# Substitutions in a minibinder against a Gemella glutaredoxin domain-containing protein

Target, the glutaredoxin domain-containing protein from Gemella: MEYILYFAETCPDTAPFKEKLAELGITYKEVEVMSSLKNFKEFLFVRDTYTQFEGIRGNMKIGIPCLVISESECILELSELTKLK

Starting binder: GDEEEAERLLKQAINLLIPLEHYPEKKAEYERELEETKKRLAKYLLTPEFREDKGIQAFLANELGIDLSKYQ

Predicted structure:
Amino acid sequence: MEYILYFAETCPDTAPFKEKLAELGITYKEVEVMSSLKNFKEFLFVRDTYTQFEGIRGNMKIGIPCLVISESECILELSELTKLK
Amino acid sequence: GDEEEAERLLKQAINLLIPLEHYPEKKAEYERELEETKKRLAKYLLTPEFREDKGIQAFLANELGIDLSKYQ
Repeated sequence: MEYILYFAETCPDTAPFKEKLAELGITYKEVEVMSSLKNFKEFLFVRDTYTQFEGIRGNMKIGIPCLVISESECILELSELTKLK
Repeated sequence: GDEEEAERLLKQAINLLIPLEHYPEKKAEYERELEETKKRLAKYLLTPEFREDKGIQAFLANELGIDLSKYQ
């Protein structure tokens, strides 16, 4: 499965997240969630179904950047990216 | 049209939510603008794009406090 990064250009965490992924040599498909409603709806499906968002949903947070690595697993924290090989 | 304006206002609300988490020294300014954006967005809540999409409905309710069932 190709990894997918959900992000917004206006989010300050995007650049550090992408920099760390590049350092780790990780490739991914980019989905900028503000570029279209289609992209936002795609992200919301992940946001609504993945358990990693339990601390995000209902807390006035978006949950980006988000790296989806499988049908059930994603990484929301910069510090957790080092777990990828 | 109404769908285009609803999408524009939703994106505006999202762009106000992002900095709320990252810039606490400007929190009051972002919250004030977000509340005004929510009031304008309420005029468009019955557009098909919002009414028919569960993900958008959940986001509006959970993050913005906007319950679309009140407008049906």

However plausible they seem, the structures and binding effects described here were all computed, and none was measured.

## Trial 1: I18Y, I56V and E63Q

Binder Ile18 touched target Cys11, and binder Ile56 lay against target Leu37 and Lys41. Binder Glu63 formed a salt bridge with target Arg47 and hydrogen bonds to the target backbone at Gly58, Asn59 and Met60. Replacing all three brought a large predicted loss, so the start remained the working design. The variant had no reliable binding geometry, leaving the cause unresolved.

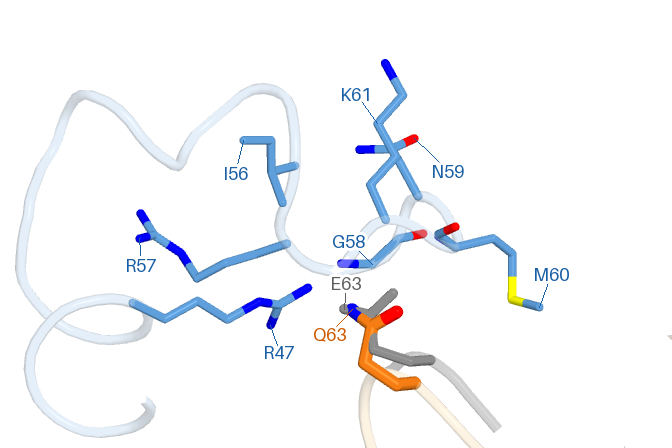
E63Q is shown with the old side chain gray, the new one orange, and target residues including Arg47, Gly58, Asn59 and Met60 blue. Here and below, any dashes link polar atoms that lie close in one sampled model; the text counts only contacts that most of the models share.

## Trial 2: E7V and H22L

In binder helix 1, Glu7 rested on target Leu37, while His22 touched target Pro12 and hydrogen-bonded to target Asp13. Predicted binding was essentially unchanged, and neither substitution was kept. Both new side chains preserved the packing, suggesting that the lost hydrogen bond was dispensable or offset.

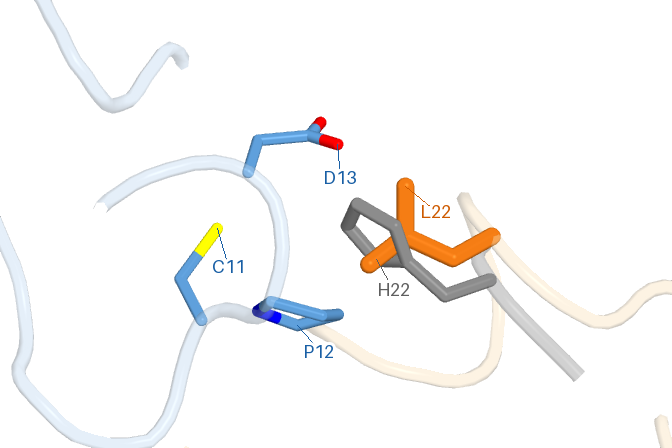
H22L is shown beside target Cys11, Pro12 and Asp13.

## Trial 3: I18V, G55R and F59S

Binder Ile18 contacted target Cys11. In binder helix 4, Gly55 grazed target Leu44 and Asp48, and Phe59 nestled among target Phe40, Leu44, Arg47 and Ile62. A large predicted loss ruled the set out. No dependable complex emerged, perhaps because serine could not cover the ring's largely hydrophobic site, although no substitution was isolated.

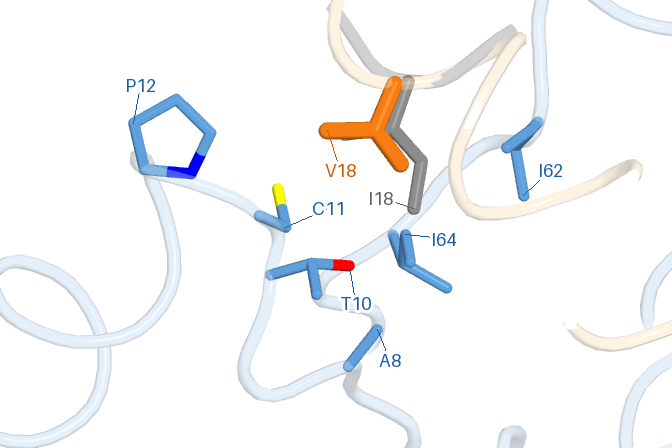
I18V appears with target residues including Cys11, Pro12 and Ile62.

## Trial 4: L34M and F59Y

Leu34, in binder helix 2, brushed target Met60, and binder Phe59 occupied the patch around target Phe40. The pair was rejected with a large predicted loss, and the binder could not be placed with confidence. Tyrosine adds only a hydroxyl, but burying that group can be costly; Met34 may also have contributed.

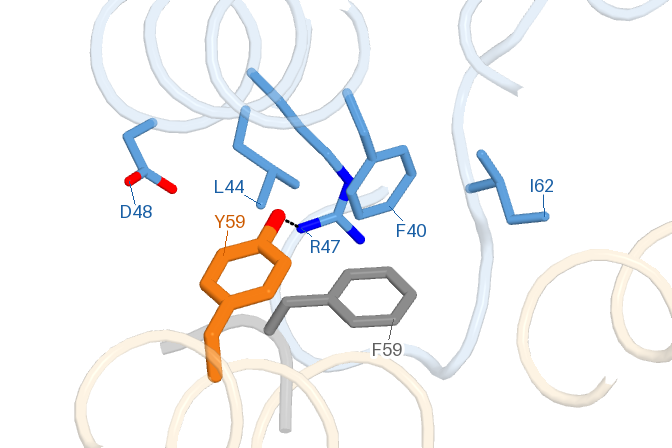
F59Y is drawn among target Phe40, Leu44, Arg47, Asp48 and Ile62.

## Trial 5: L34F and E49R

Binder Leu34 scarcely reached target Met60, while Glu49, in binder helix 3, touched target Leu37 and paired with target Lys41. A predicted loss followed, and the working design stood. Binder Phe34 remained marginal, Arg49 kept only the Leu37 contact, and binder Ile14 and Phe59 parted from target Ile62. Placing a positive charge near the lysine was plausibly unfavorable.

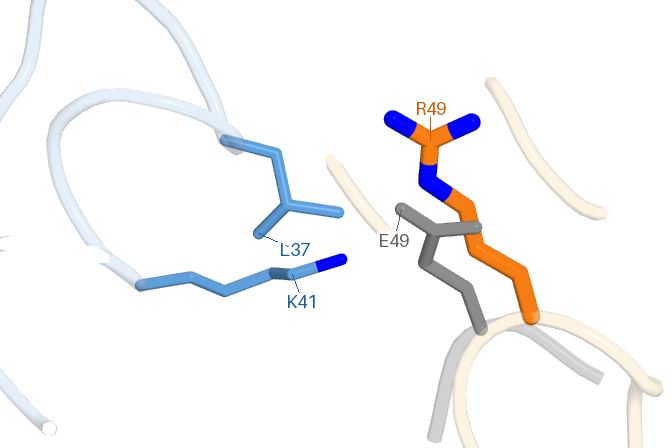
E49R is shown with target Leu37 and Lys41.

## Trial 6: E49Q and I56V

Binder Glu49 and Ile56 both touched target Leu37 and Lys41. The prediction hardly moved, and the pair was not adopted. Binder Gln49 retained only target Leu37, and Val56 only target Lys41, so the salt bridge from position 49 appeared expendable.

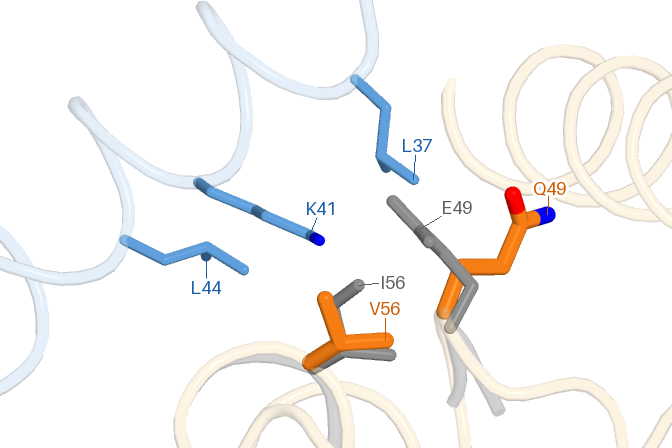
I56V and E49Q appear beside target Leu37, Lys41 and Leu44.

## Trial 7: G55E, F59R and N62R

Along binder helix 4, Gly55 skimmed target Leu44 and Asp48, Phe59 covered the hydrophobic patch, and Asn62 grazed target Gly58. The predicted loss was large, and all three were discarded. No trustworthy arrangement was found. Arginine at 59 probably suited neither the nonpolar surface nor the positive target Arg47.

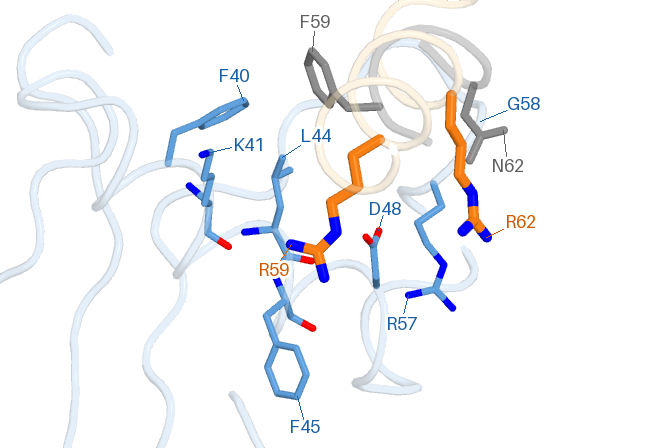
F59R and N62R are overlaid on the earlier design's pose, with target residues including Phe40, Leu44, Asp48 and Arg57.

## Trial 8: K27R and D53S

Lys27, in binder helix 2, had no stable target contact, and binder loop residue Asp53 formed a salt bridge with target Lys41. This pair gave a predicted gain and entered the working design. Binder Arg27 just reached target Met60, Ser53 still lay against Lys41 without the charge pair, and binder Ile56 left target Leu37. These contacts did not explain the gain.

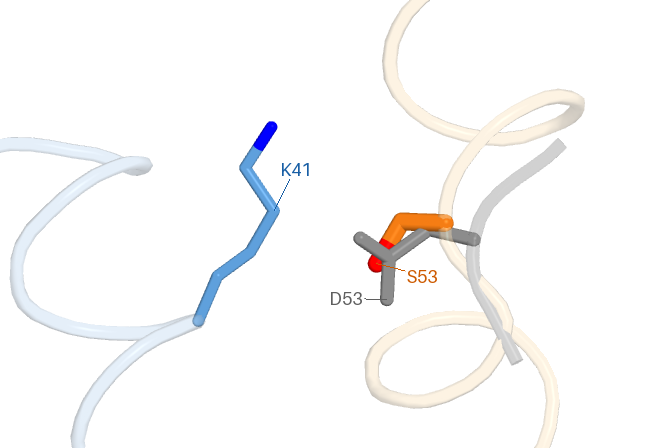
D53S is shown next to target Lys41.

## Trial 9: E7I, N15V and G55I

Binder Glu7 touched target Leu37, Asn15 hydrogen-bonded to target Thr10, and Gly55 lay near target Leu44 and Asp48. After a predicted loss, the set was dropped. Binder Ile7 kept its contact and Ile55 met target Lys41, Leu44 and Phe45, but Val15 forfeited the hydrogen bond. Binder Leu10 also left target Phe40, and Ser53 left target Lys41. The added bulk may have displaced more useful contacts.

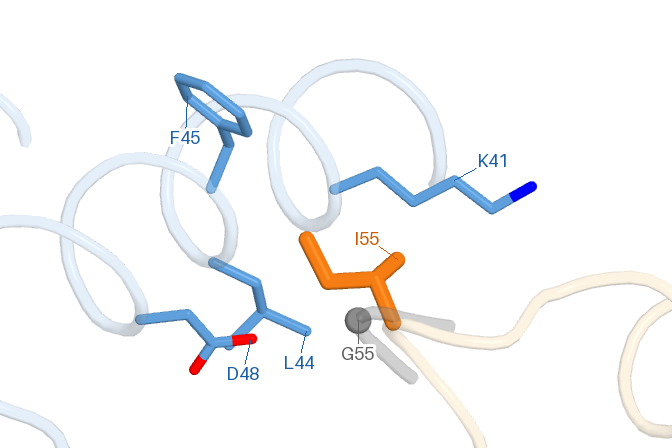
G55I is drawn with target Lys41, Leu44, Phe45 and Asp48.

## Trial 10: P19A and N62R

Pro19, in binder helix 1, made no lasting target contact, and binder Asn62 only brushed target Gly58. The result was a large predicted gain, and both substitutions were carried forward.

Binder Arg62 formed a salt bridge with target Asp48 and lay against target Arg57 despite their like charges. Binder Tyr23 reached target Pro12, while Glu21 left target Lys61 and Glu49 lost its salt bridge. Ala19 stayed off the interface, but removing proline may have steadied the helix. Either substitution, or both, could have supplied the benefit.

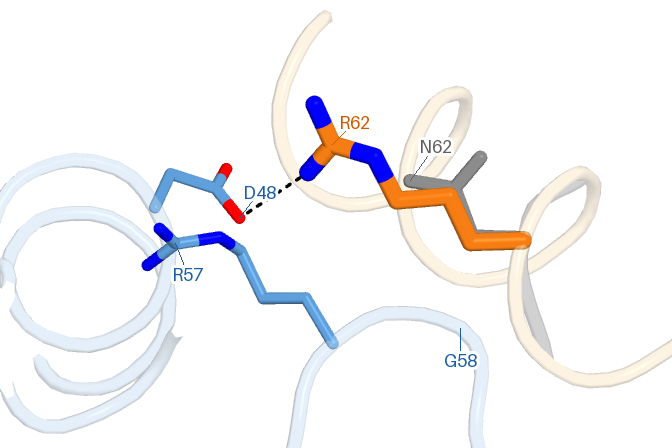
N62R appears with target Asp48, Arg57 and Gly58.

## Trial 11: S53Q and R62L

Binder Ser53 touched target Lys41, and Arg62 engaged target Asp48 and Arg57. Changing them produced a predicted loss, so both stayed. Binder Gln53 added a hydrogen bond to Lys41, but Leu62 merely grazed target Gly58. Losing the arginine's contacts likely outweighed the new bond.

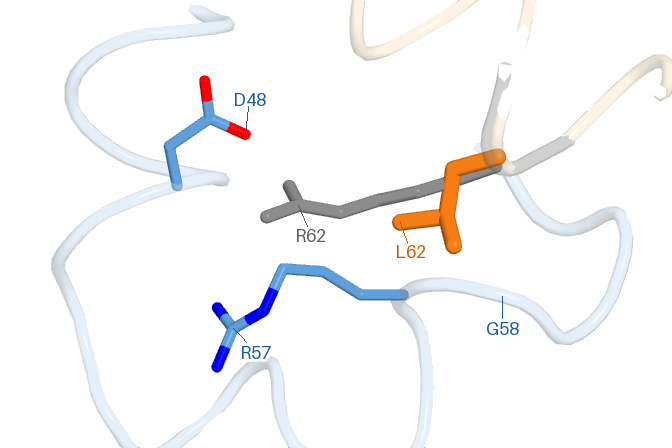
R62L is shown near target Asp48, Arg57 and Gly58.

## Trial 12: I18Y and E63D

Binder Ile18 rested on target Cys11, while Glu63 held target Arg47 and the loop from Gly58 to Met60. A large predicted loss left the working design unchanged. Binder Tyr18 spread across target Ala8, Cys11, Ile62 and Ile64, but Asn15 and Tyr23 lost their packing against target Thr10 and Pro12, respectively. The shorter Asp63 kept only the salt bridge and the Gly58 hydrogen bond. The bulky ring may have shifted helix 1.

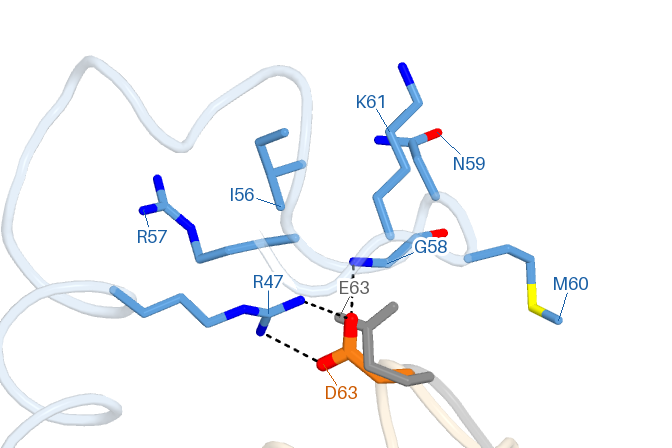
E63D is drawn with target Arg47 and the stretch from Ile56 to Lys61.

## Trial 13: G55E and F59R

Binder Gly55 bordered target Leu44 and Asp48, and Phe59 still filled the patch around target Phe40. This variant suffered a large predicted loss and was set aside. It had no convincing binding mode, possibly because the ring was gone and each new charge lay near a like charge, target Asp48 or Arg47.

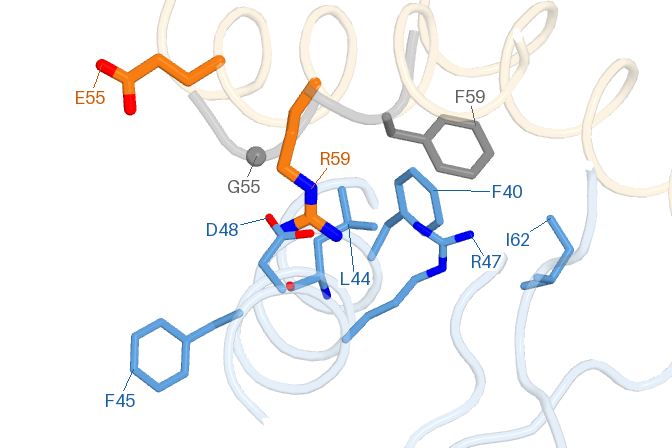
F59R and G55E are overlaid on the earlier design's pose, with target residues including Phe40, Leu44, Arg47 and Asp48.

## Trial 14: S53E, F59Y and R62S

Binder Ser53 met target Lys41, Phe59 the hydrophobic patch, and Arg62 target Asp48 and Arg57. None of the substitutions was kept, as the predicted loss was large. Binder Glu53 gained a salt bridge to Lys41, but Tyr59 lost target Ile62 and Ser62 disengaged. Contacts from binder His22, Glu49 and Glu63 also thinned. The two helix 4 changes were the likeliest causes.

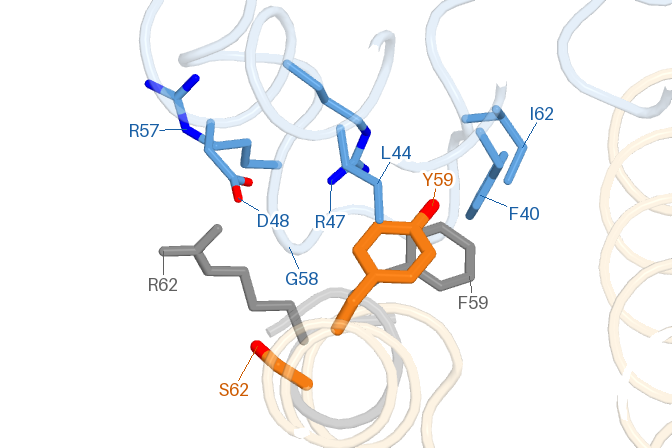
F59Y and R62S appear with target residues including Phe40, Leu44, Asp48 and Ile62.

## Trial 15: L17I, R40E and E63D

Binder Leu17 lay on target Met60 and Ile62, Arg40 in binder helix 2 had no persistent target contact, and Glu63 held target Arg47 and the Gly58 loop. A predicted gain brought all three into the working design.

Binder Ile17 added target Lys61 to its contacts, Glu40 stayed off the interface, and Glu49 regained its salt bridge to target Lys41. Asp63 again kept only Arg47 and Gly58. Better packing at 17 may have helped, though no substitution was isolated. Since aspartate was tolerated here, I18Y became the likelier cause of the loss in trial 12.

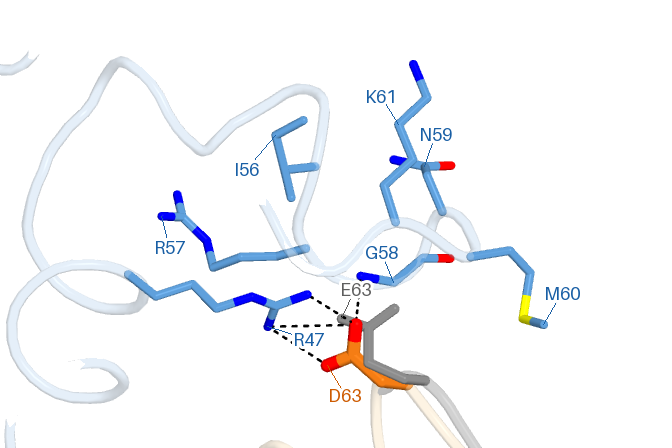
E63D is shown with target residues including Arg47, Gly58, Asn59 and Met60.

## Trial 16: E3I, I17R and S53D

Binder Glu3 had no regular target partner, Ile17 touched target Met60, Lys61 and Ile62, and Ser53 touched target Lys41. The set was rejected after a predicted loss. Binder Ile3 remained uninvolved, Arg17 lost target Lys61, and Asp53 formed a salt bridge to Lys41 as Glu49 lost its own. A charged side chain at 17 probably fitted the nonpolar methionine and isoleucine poorly.

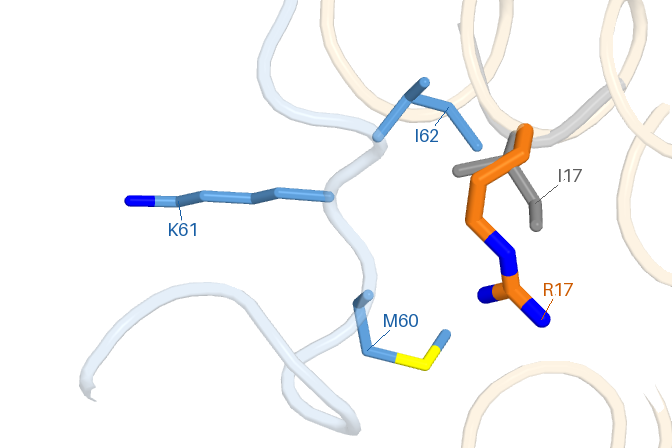
I17R is drawn beside target Met60, Lys61 and Ile62.

## The final design: L17I, P19A, K27R, R40E, D53S, N62R and E63D

The best design came from trial 15, with a confidently modelled interface and a large predicted gain over the start.

Final binder: GDEEEAERLLKQAINLIIALEHYPEKRAEYERELEETKKELAKYLLTPEFRESKGIQAFLARDLGIDLSKYQ

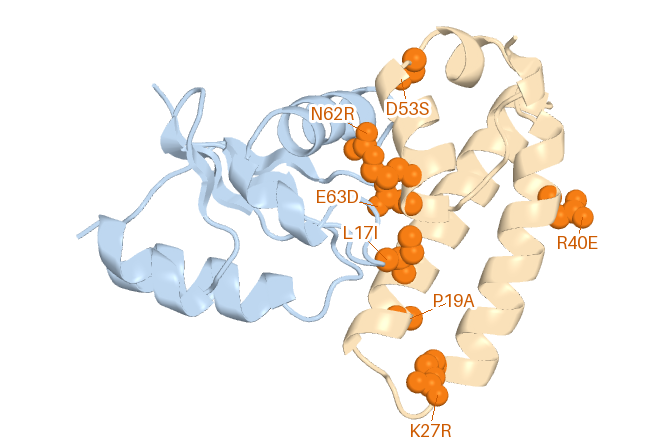
The whole final complex is shown with the target pale blue, the binder pale orange, and side chains that differ from the start as orange spheres.

## What the predictions favored

The predictions favored a hydrophobic center, with binder Leu10, Ile14, Ile17 and Phe59 covering target Met34, Phe40, Leu44, Met60 and Ile62. Every variant that replaced Phe59, even with tyrosine, showed a large predicted loss, although each carried other substitutions.

Around that center, they favored binder arginine at 62 facing target Asp48, an acidic residue at 63 for target Arg47 and the Gly58 backbone, and Asn15 for target Thr10. Alanine at 19 and serine at 53 accompanied gains, whereas salt bridges to target Lys41 seemed optional.

Binder changes to avoid, judging from combined substitutions, included tyrosine at 18, arginine at 17 or 49, and bulky or charged residues at 55. Extra contacts at one position did not ensure a predicted gain, especially when others were lost nearby.